Biochemist: The target is a bacterial BrnT family toxin: MARLVTHGSFVWDEEKEAYNKQVHKIGFAEASQAFFDPNRVIAVDEAHSKIEERSFCIGKVGNRIATVRFTCRGSKIRIIGAGFWRKGRKLYEKKKKQN

The starting nanobody is: QVQLVETGGGLVQPGGSLRLSCTASGFTFSKAGMNWVRQAPGKGLEWLSGIMGGVDITYYADSVKGRFTISRDNAKNTLYLQMNSLQPDDTAVYFCAKGRNPFSAGPNDLYDMDYWGQGTQVTVSS

Backbone model:
């Protein structure tokens, strides 16, 4: 039985968060801050929407740019992974300049 | 067929308030990212505020933060923009816009809206 943590508009698997903290040095509560950045970039891969929804929120977390993998679950956002990837940061900075 | 209809515009004195409404049909409103965008005379589009689909996360442009409030009523399929402390520089046509995906509710999505209302005129003048 998966243990889900609820945090405001967000939900996640406790064990997945623990792994993410260990490997990527960011927890999902901290990662959720990216969604409140008005300059965040949302990437949705429609080709995988029927098998696995692949959505990424790229936004500011403190002084860094996080890439957060998520899916929508009812009225909540389920966070399934997060990291500080150079590719995501470059996309964020590119989109910010275009706006 | 998707339809967005804005109402509530008009003439108001500086410092005044207006509440805009946008009635939506033809799509699942509660799951849509919704936005307010304005166009001042002779100017380009300015994204003002957005609210994500499925969740009540809201975003504001710096130019309106603290003065404008976006909200939605999913039971009435209606998006709102409460505008306070209006100034002449707020004079514009105000548009309701549906984002291409549920999360299209920010300034980076301005040129990726799939449906727009006709707009409503707001004039702030003494």
């Amino acid at each position: 039985m998966a243990r889900l943590v609820t945090h405001g508009s967000f939900v996640w698997d406790e064990e997945k968060e623990a792994y993410n903290k260990q490997v990527h040095k960011i927890g999902f509560a901290e990662a959720s801050q990216a969604f409140f950045d008005p300059n965040r970039v949302i990437a949705v891969d429609e080709a995988h929407s029927k098998i696995e929804e692949r959505s990424f929120c790229i936004g500011k977390v403190g002084n860094r740019i996080a890439t957060v993998r998520f899916t929508c679950r009812g009225s909540k956002i389920r966070i399934i992974g997060a990291g500080f990837w150079r590719k995501g940061r470059k996309l964020y900075e590119k989109k910010k300049k275009q706006n | 067929q998707v339809q967005l209809v804005e109402t509530g515009g008009g003439l108001v004195q500086p410092g005044g308030s207006l509440r805009l409404s946008c009635t939506a049909s033809g799509f699942t409103f509660s799951k849509a990212g919704m936005n307010w965008v304005r166009q001042a005379p002779g100017k380009g589009l300015e994204w003002l505020s957005g609210i994500m689909g499925g969740v009540d996360i809201t975003y504001y442009a710096d130019s309106v933060k603290g003065r404008f409030t976006i909200s939605r009523d999913n039971a009435k399929n209606t998006l709102y923009l409460q505008m306070n402390s209006l100034q002449p520089d707020d004079t514009a046509v105000y548009f309701c816009a549906k984002g291409r995906n549920p999360f299209s509710a920010g300034p980076n999505d301005l040129y990726d809206m799939d449906y727009w209302g006709q707009g409503t005129q707001v004039t702030v003048s003494s």

All structures and mutation effects here are computed predictions, not measurements.

The first round makes I57V in the binder's CDR2 and N108T in CDR3. I57 rests against target S9 and F36, while N108 hydrogen-bonds to target N99 and the backbone of N39 and R40. What happens?

Structural biologist: Predicted binding is reduced, so the starting design remains the parent. The variant has no reliable pose, and neither mutation can be singled out as the cause.

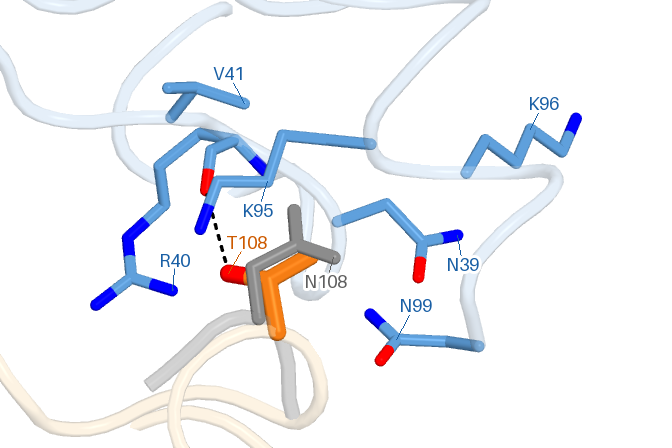
N108T near target N39, R40 and N99, with the old side chain gray, the new one orange and target residues blue. The close-ups each come from a single predicted structure, whose polar contacts are dashed; the text counts only contacts that most of the models share.

Biochemist: What about I57L with P107A in CDR3, where the proline lies against target P38?

Structural biologist: Predicted binding is essentially unchanged, and the parent stays. L57 contacts target F35, F36 and I77. A107 forms a backbone hydrogen bond with target P38, while binder N108 loses its bond to target R40. Gains and losses may cancel.

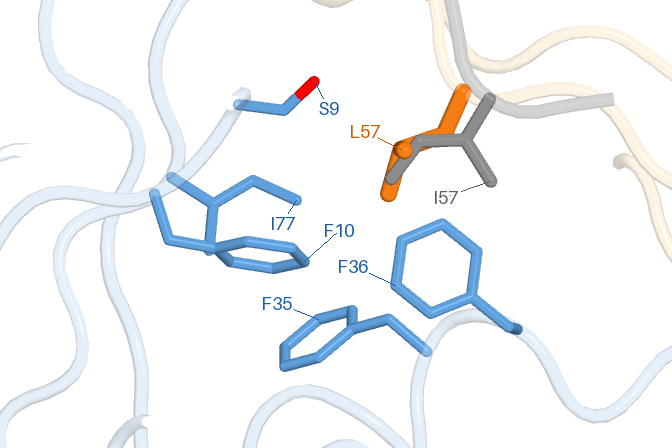
I57L beside target S9, F35, F36 and I77.

Biochemist: Next is F103Q in CDR3. The ring nestles against target I42, F70 and C72, and its backbone hydrogen-bonds to target R40.

Structural biologist: This is expected to be a weaker binder and is dropped. Its placement is uncertain, but a polar amide probably cannot replace an aromatic ring on that hydrophobic patch.

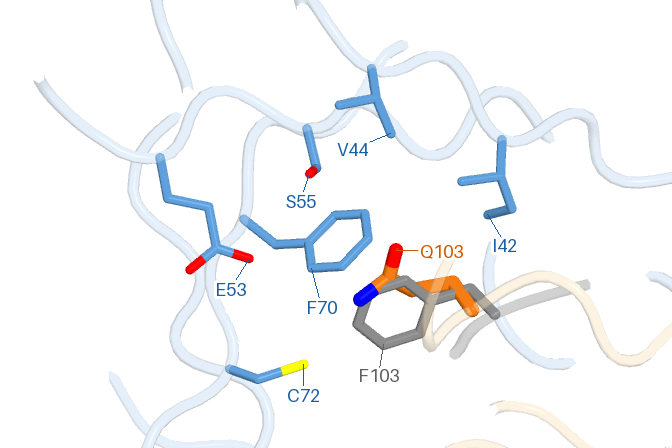
F103Q with target I42, V44, F70 and C72.

Biochemist: And P102R with P107R, both in CDR3? P102 has no steady target contact, and P107 touches target P38.

Structural biologist: The modelled interaction gets stronger, and both mutations enter the parent. R102 lies against target C72, while R107 hydrogen-bonds to the backbone of target P38 and N99. Binder framework residue W47 now reaches target P38, though binder V55 leaves target K76. The arginines' reach may help, but their contributions cannot be separated.

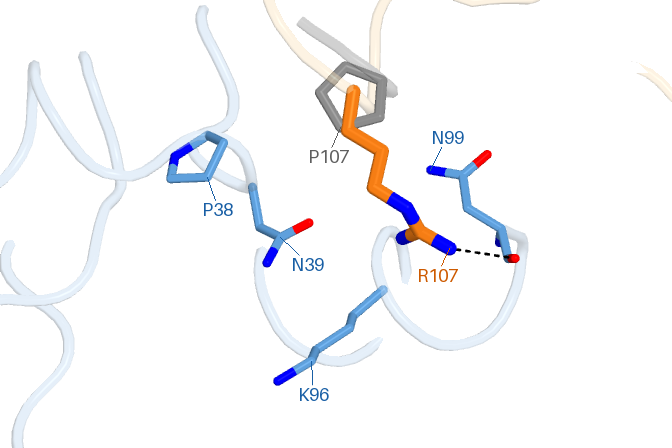
P107R near target P38, N39 and N99.

Biochemist: M113L changes a CDR3 residue with no consistent target contact. How does it fare?

Structural biologist: Predicted binding is improved, making this the parent. L113 has no steady contact either. Binder R107 gains a hydrogen bond to target N39, and binder I57 loses target S9 and F10. Direct contacts don't explain the gain, which may reflect a shift in the loop.

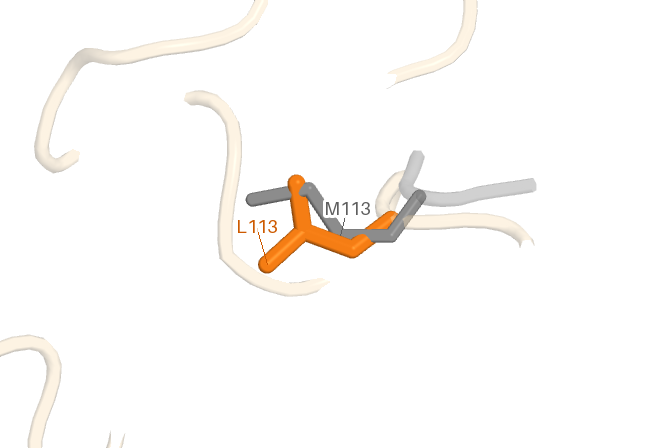
M113L, with no target residue close enough to draw.

Biochemist: Now F103R with G106V in CDR3. F103 covers target I42, V44, F70 and C72, whereas G106 only grazes target P38 and R40.

Structural biologist: By the model, this is far less likely to bind, so the parent stands. No dependable pose emerges. A charge in the hydrophobic patch is a plausible cause, though the valine could contribute.

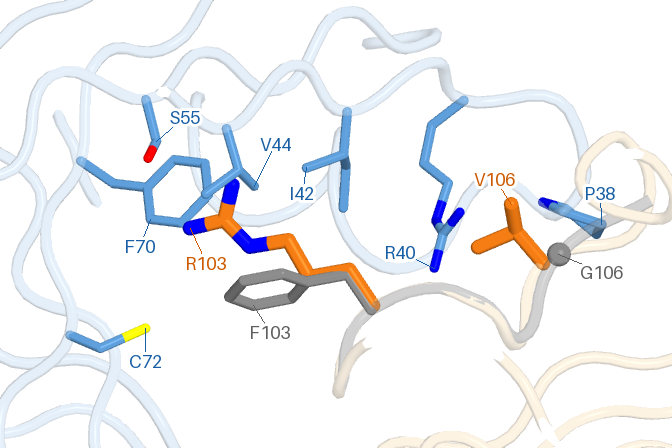
F103R and G106V laid onto the parent's pose, near target P38, R40, I42 and F70.

Biochemist: What does Y59K do in CDR2? The tyrosine lies along target F35, F36, D37, P38 and R40, hydrogen-bonding to R40 and the F35 backbone.

Structural biologist: It sharply reduces predicted binding and is discarded. The variant cannot be placed confidently. Lysine lacks the broad ring and hydroxyl, and its charge probably sits poorly beside target R40.

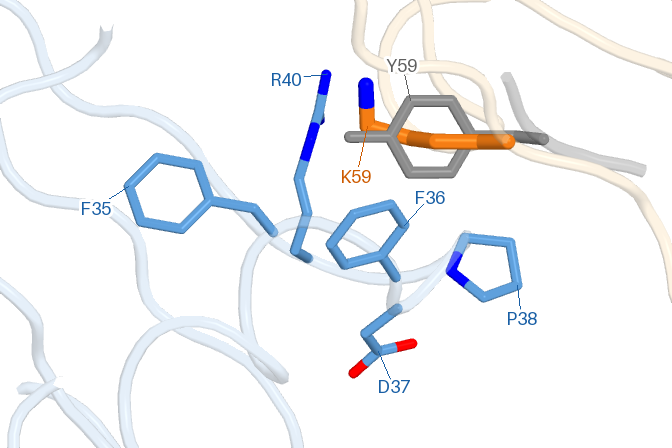
Y59K with target F35, F36, D37, P38 and R40.

Biochemist: Consider G106I with N108S. G106 skims target P38 and R40, and N108 bonds to target N99 and the N39 backbone.

Structural biologist: The modelled interaction is about as strong as before, and the parent is kept. I106 presses against target P38, and S108 merely brushes target N99. Binder V55 regains target K76, but binder W47 leaves target P38 and binder R107 loses its bonds to target P38 and N39. New packing may offset those losses.

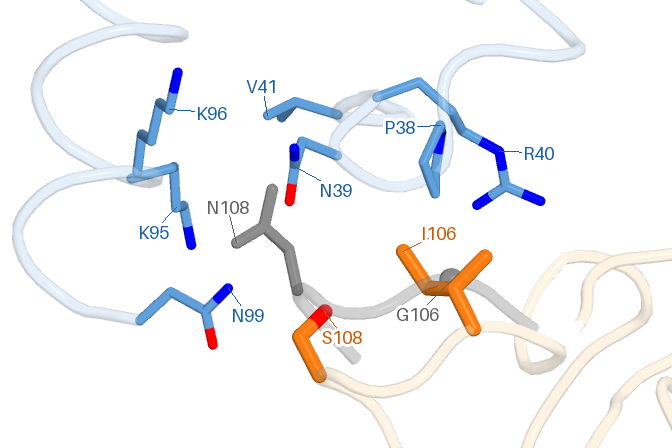
N108S and G106I near target P38, N39, R40 and N99.

Biochemist: And M52L in CDR2, where methionine lightly touches target R40 and I42?

Structural biologist: Predicted binding holds level, so it isn't adopted. L52 just grazes target R40, suggesting that a similar hydrophobic residue matters little at this marginal contact.

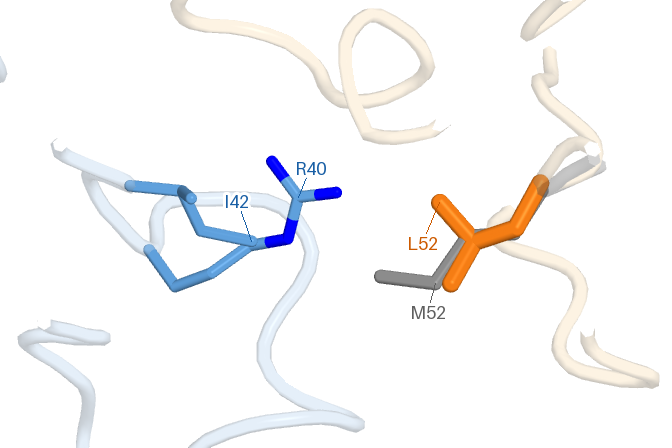
M52L beside target R40 and I42.

Biochemist: What about S104A with Y111D in CDR3? S104 has no steady contact, and Y111 only just reaches target N99.

Structural biologist: Expected binding is about the same, and neither is kept. Neither new residue steadily contacts the target, which may explain the tolerance. Binder W47 loses target P38 at no evident cost.

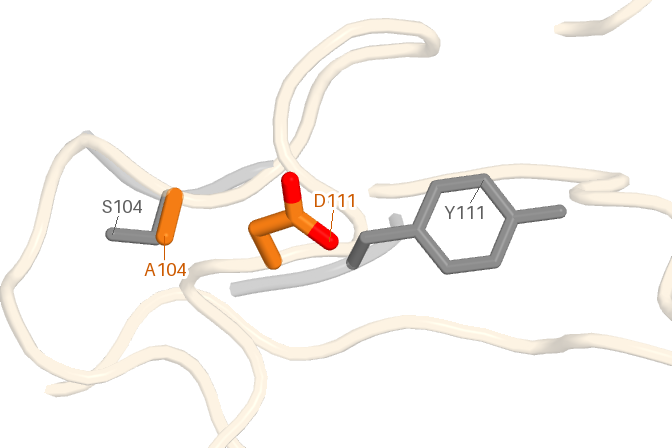
Y111D and S104A, with the old binder laid onto the new pose and no target residue close enough to draw.

Biochemist: This round pairs D56S in CDR2 with N108K. D56 brushes target S9, and N108 bonds to target N39 and N99.

Structural biologist: Predicted binding is effectively unchanged, leaving the parent in place. S56 still brushes target S9. K108 bonds to the backbone of target N39 and Y92 and lies along N39, K95 and K96. Those target lysines may repel it, offsetting the added contact.

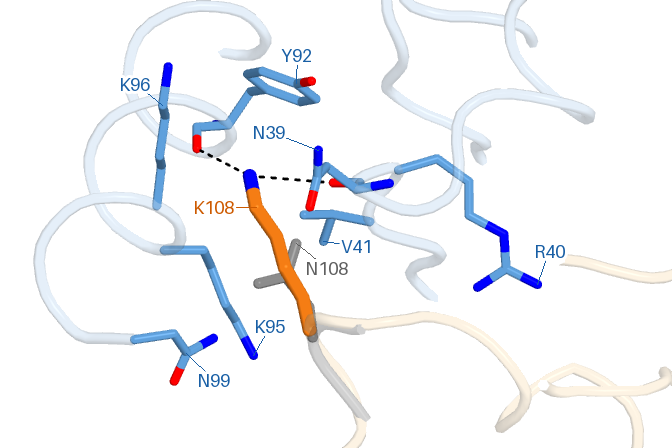
N108K among target N39, Y92, K95, K96 and N99.

Biochemist: Then R107K. The arginine shares a backbone hydrogen bond with target P38, bonds to N39 and the N99 backbone, and leans on N99.

Structural biologist: The modelled interaction gets weaker, so arginine stays. K107 retains only the backbone bond to target P38. Positive charge alone seems insufficient, and arginine's longer reach and flat, hydrogen-bonding guanidinium group probably matter.

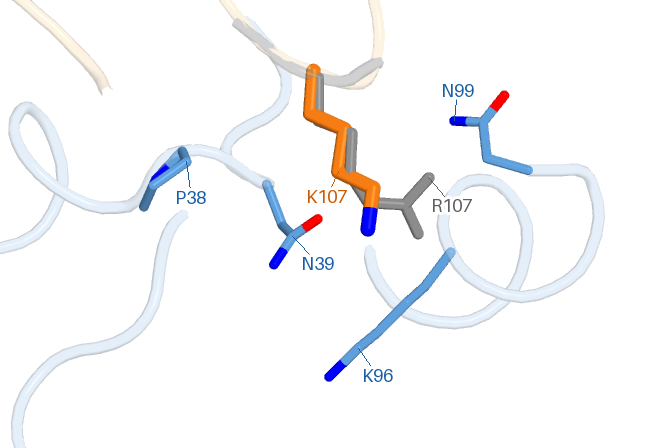
R107K near target P38, N39 and N99.

Biochemist: How does G106I behave alone, given the glycine's faint contact with target P38 and R40?

Structural biologist: By the model it is about as likely to bind, and the parent is retained. I106 touches the same residues just as faintly. Binder W47 and the R107 backbone lose their contacts with target P38, and binder Y59 leaves target D37. The bulk appears tolerated here without adding useful packing.

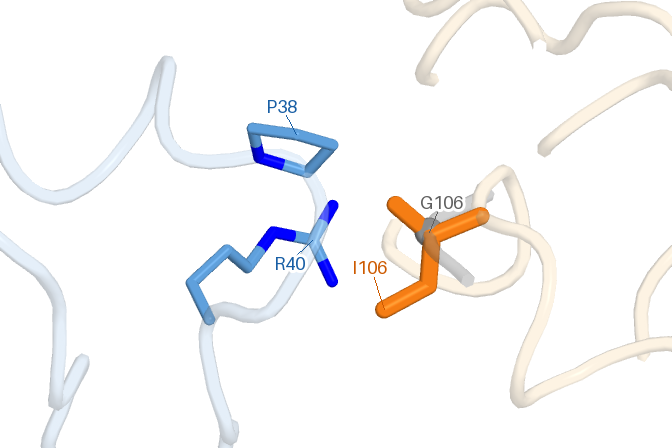
G106I beside target P38 and R40.

Biochemist: Next are V55N in CDR2 and F103M. V55 rests on target I77, and F103 on target I42, V44, F70 and C72.

Structural biologist: A much weaker binder is expected, and both are dropped. N55 only skims target S9, S75 and I77. M103 keeps the backbone bond to target R40 and contacts F35, I42 and F70, but loses V44 and C72. Poorer hydrophobic packing at either position could be responsible.

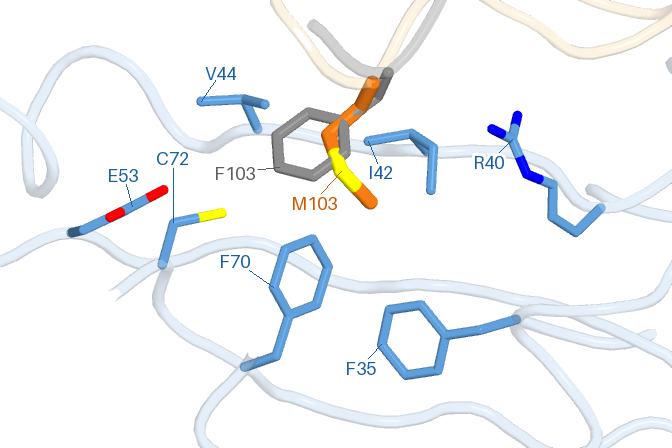
F103M with target F35, R40, I42, V44, F70 and C72.

Biochemist: And F103R by itself, replacing the ring on that same patch?

Structural biologist: Predicted binding falls steeply, so phenylalanine stays. There is no trustworthy pose, but this mutation is damaging even without G106V. As with glutamine, the patch seems to disfavor a polar side chain.

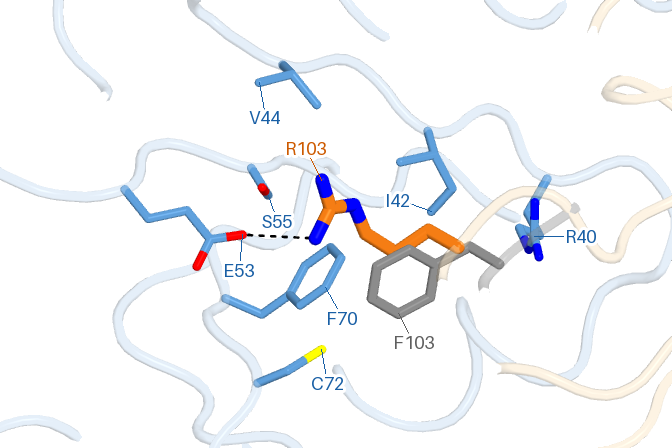
F103R near target I42, V44, F70 and C72.

Biochemist: What about G54L in CDR2? The glycine hardly touches target G74 and S75.

Structural biologist: The model makes this more likely to bind, and it becomes the parent. L54 settles against target S75, while binder V55 loses target I77. Leucine probably supplies contact with this target loop that glycine cannot.

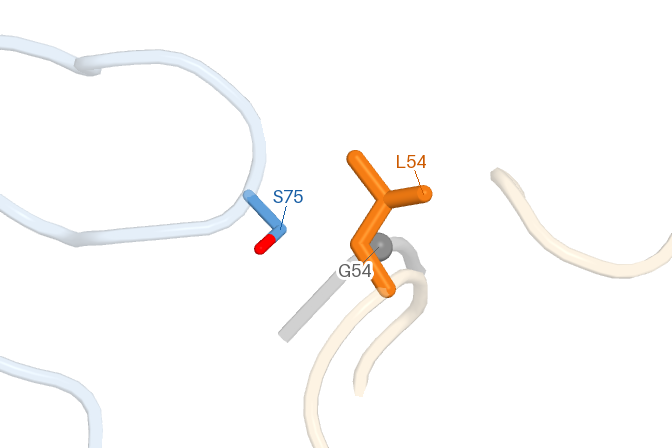
G54L beside target S75.

Biochemist: On that parent, what of S104A with G106I? S104 still lacks steady contact, and G106 grazes target P38 and R40.

Structural biologist: The modelled interaction gets much weaker, and the pair is rejected. A104 makes no steady contact, while I106 presses on target P38, N39 and R40. Binder L54 loses target S75, binder Y59 loses target P38, and binder N108 loses its bond to target R40, although binder I57 and N108 gain packing against target F10 and N99, respectively. Both mutations are tolerated in earlier rounds, so their combination or the new parent may force a less favorable fit.

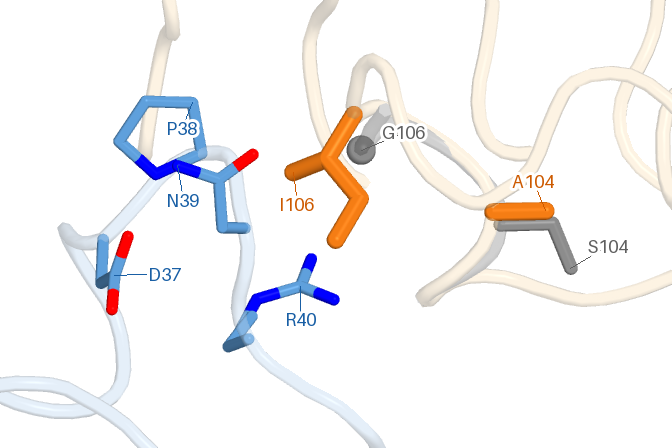
G106I and S104A near target D37, P38, N39 and R40.

Biochemist: Which design is best overall?

Structural biologist: The one carrying G54L, P102R, P107R and M113L, with a confidently modelled interface and predicted binding far above the start: QVQLVETGGGLVQPGGSLRLSCTASGFTFSKAGMNWVRQAPGKGLEWLSGIMGLVDITYYADSVKGRFTISRDNAKNTLYLQMNSLQPDDTAVYFCAKGRNRFSAGRNDLYDLDYWGQGTQVTVSS

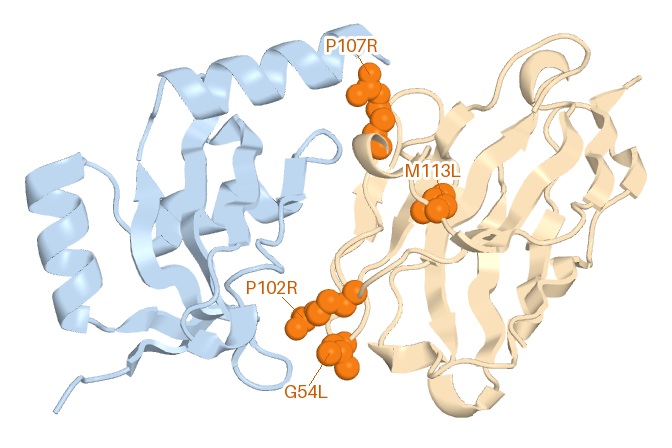
The whole final complex, with the target pale blue, the binder pale orange and side chains that differ from the start as orange spheres.

Biochemist: So what does this target want from a binder?

Structural biologist: The predictions favor aromatic anchors. Binder Y59 supplies a ring and hydrogen bonds along the target's F35 to R40 stretch, and binder F103 covers hydrophobic target I42, F70, C72 and I77.

Around them they favor a polar network, with arginine at binder 107 reaching target P38, N39 and N99. Binder N108 bonds to the target backbone, although serine and lysine are tolerated there in paired mutations. Binder D109 forms a salt bridge with target R40, but its importance is untested.

Leucine is favored at binder 54, against target S75, and at binder 113, probably indirectly. Binder R102 contacts target C72 and S75, though its benefit is never isolated.

The predictions argue against polar or charged residues at binder 103, lysine at 59 or 107, and combining A104 with I106 in the final design. Extra contacts alone do not ensure stronger predicted binding, so they are best added where the anchors stay undisturbed.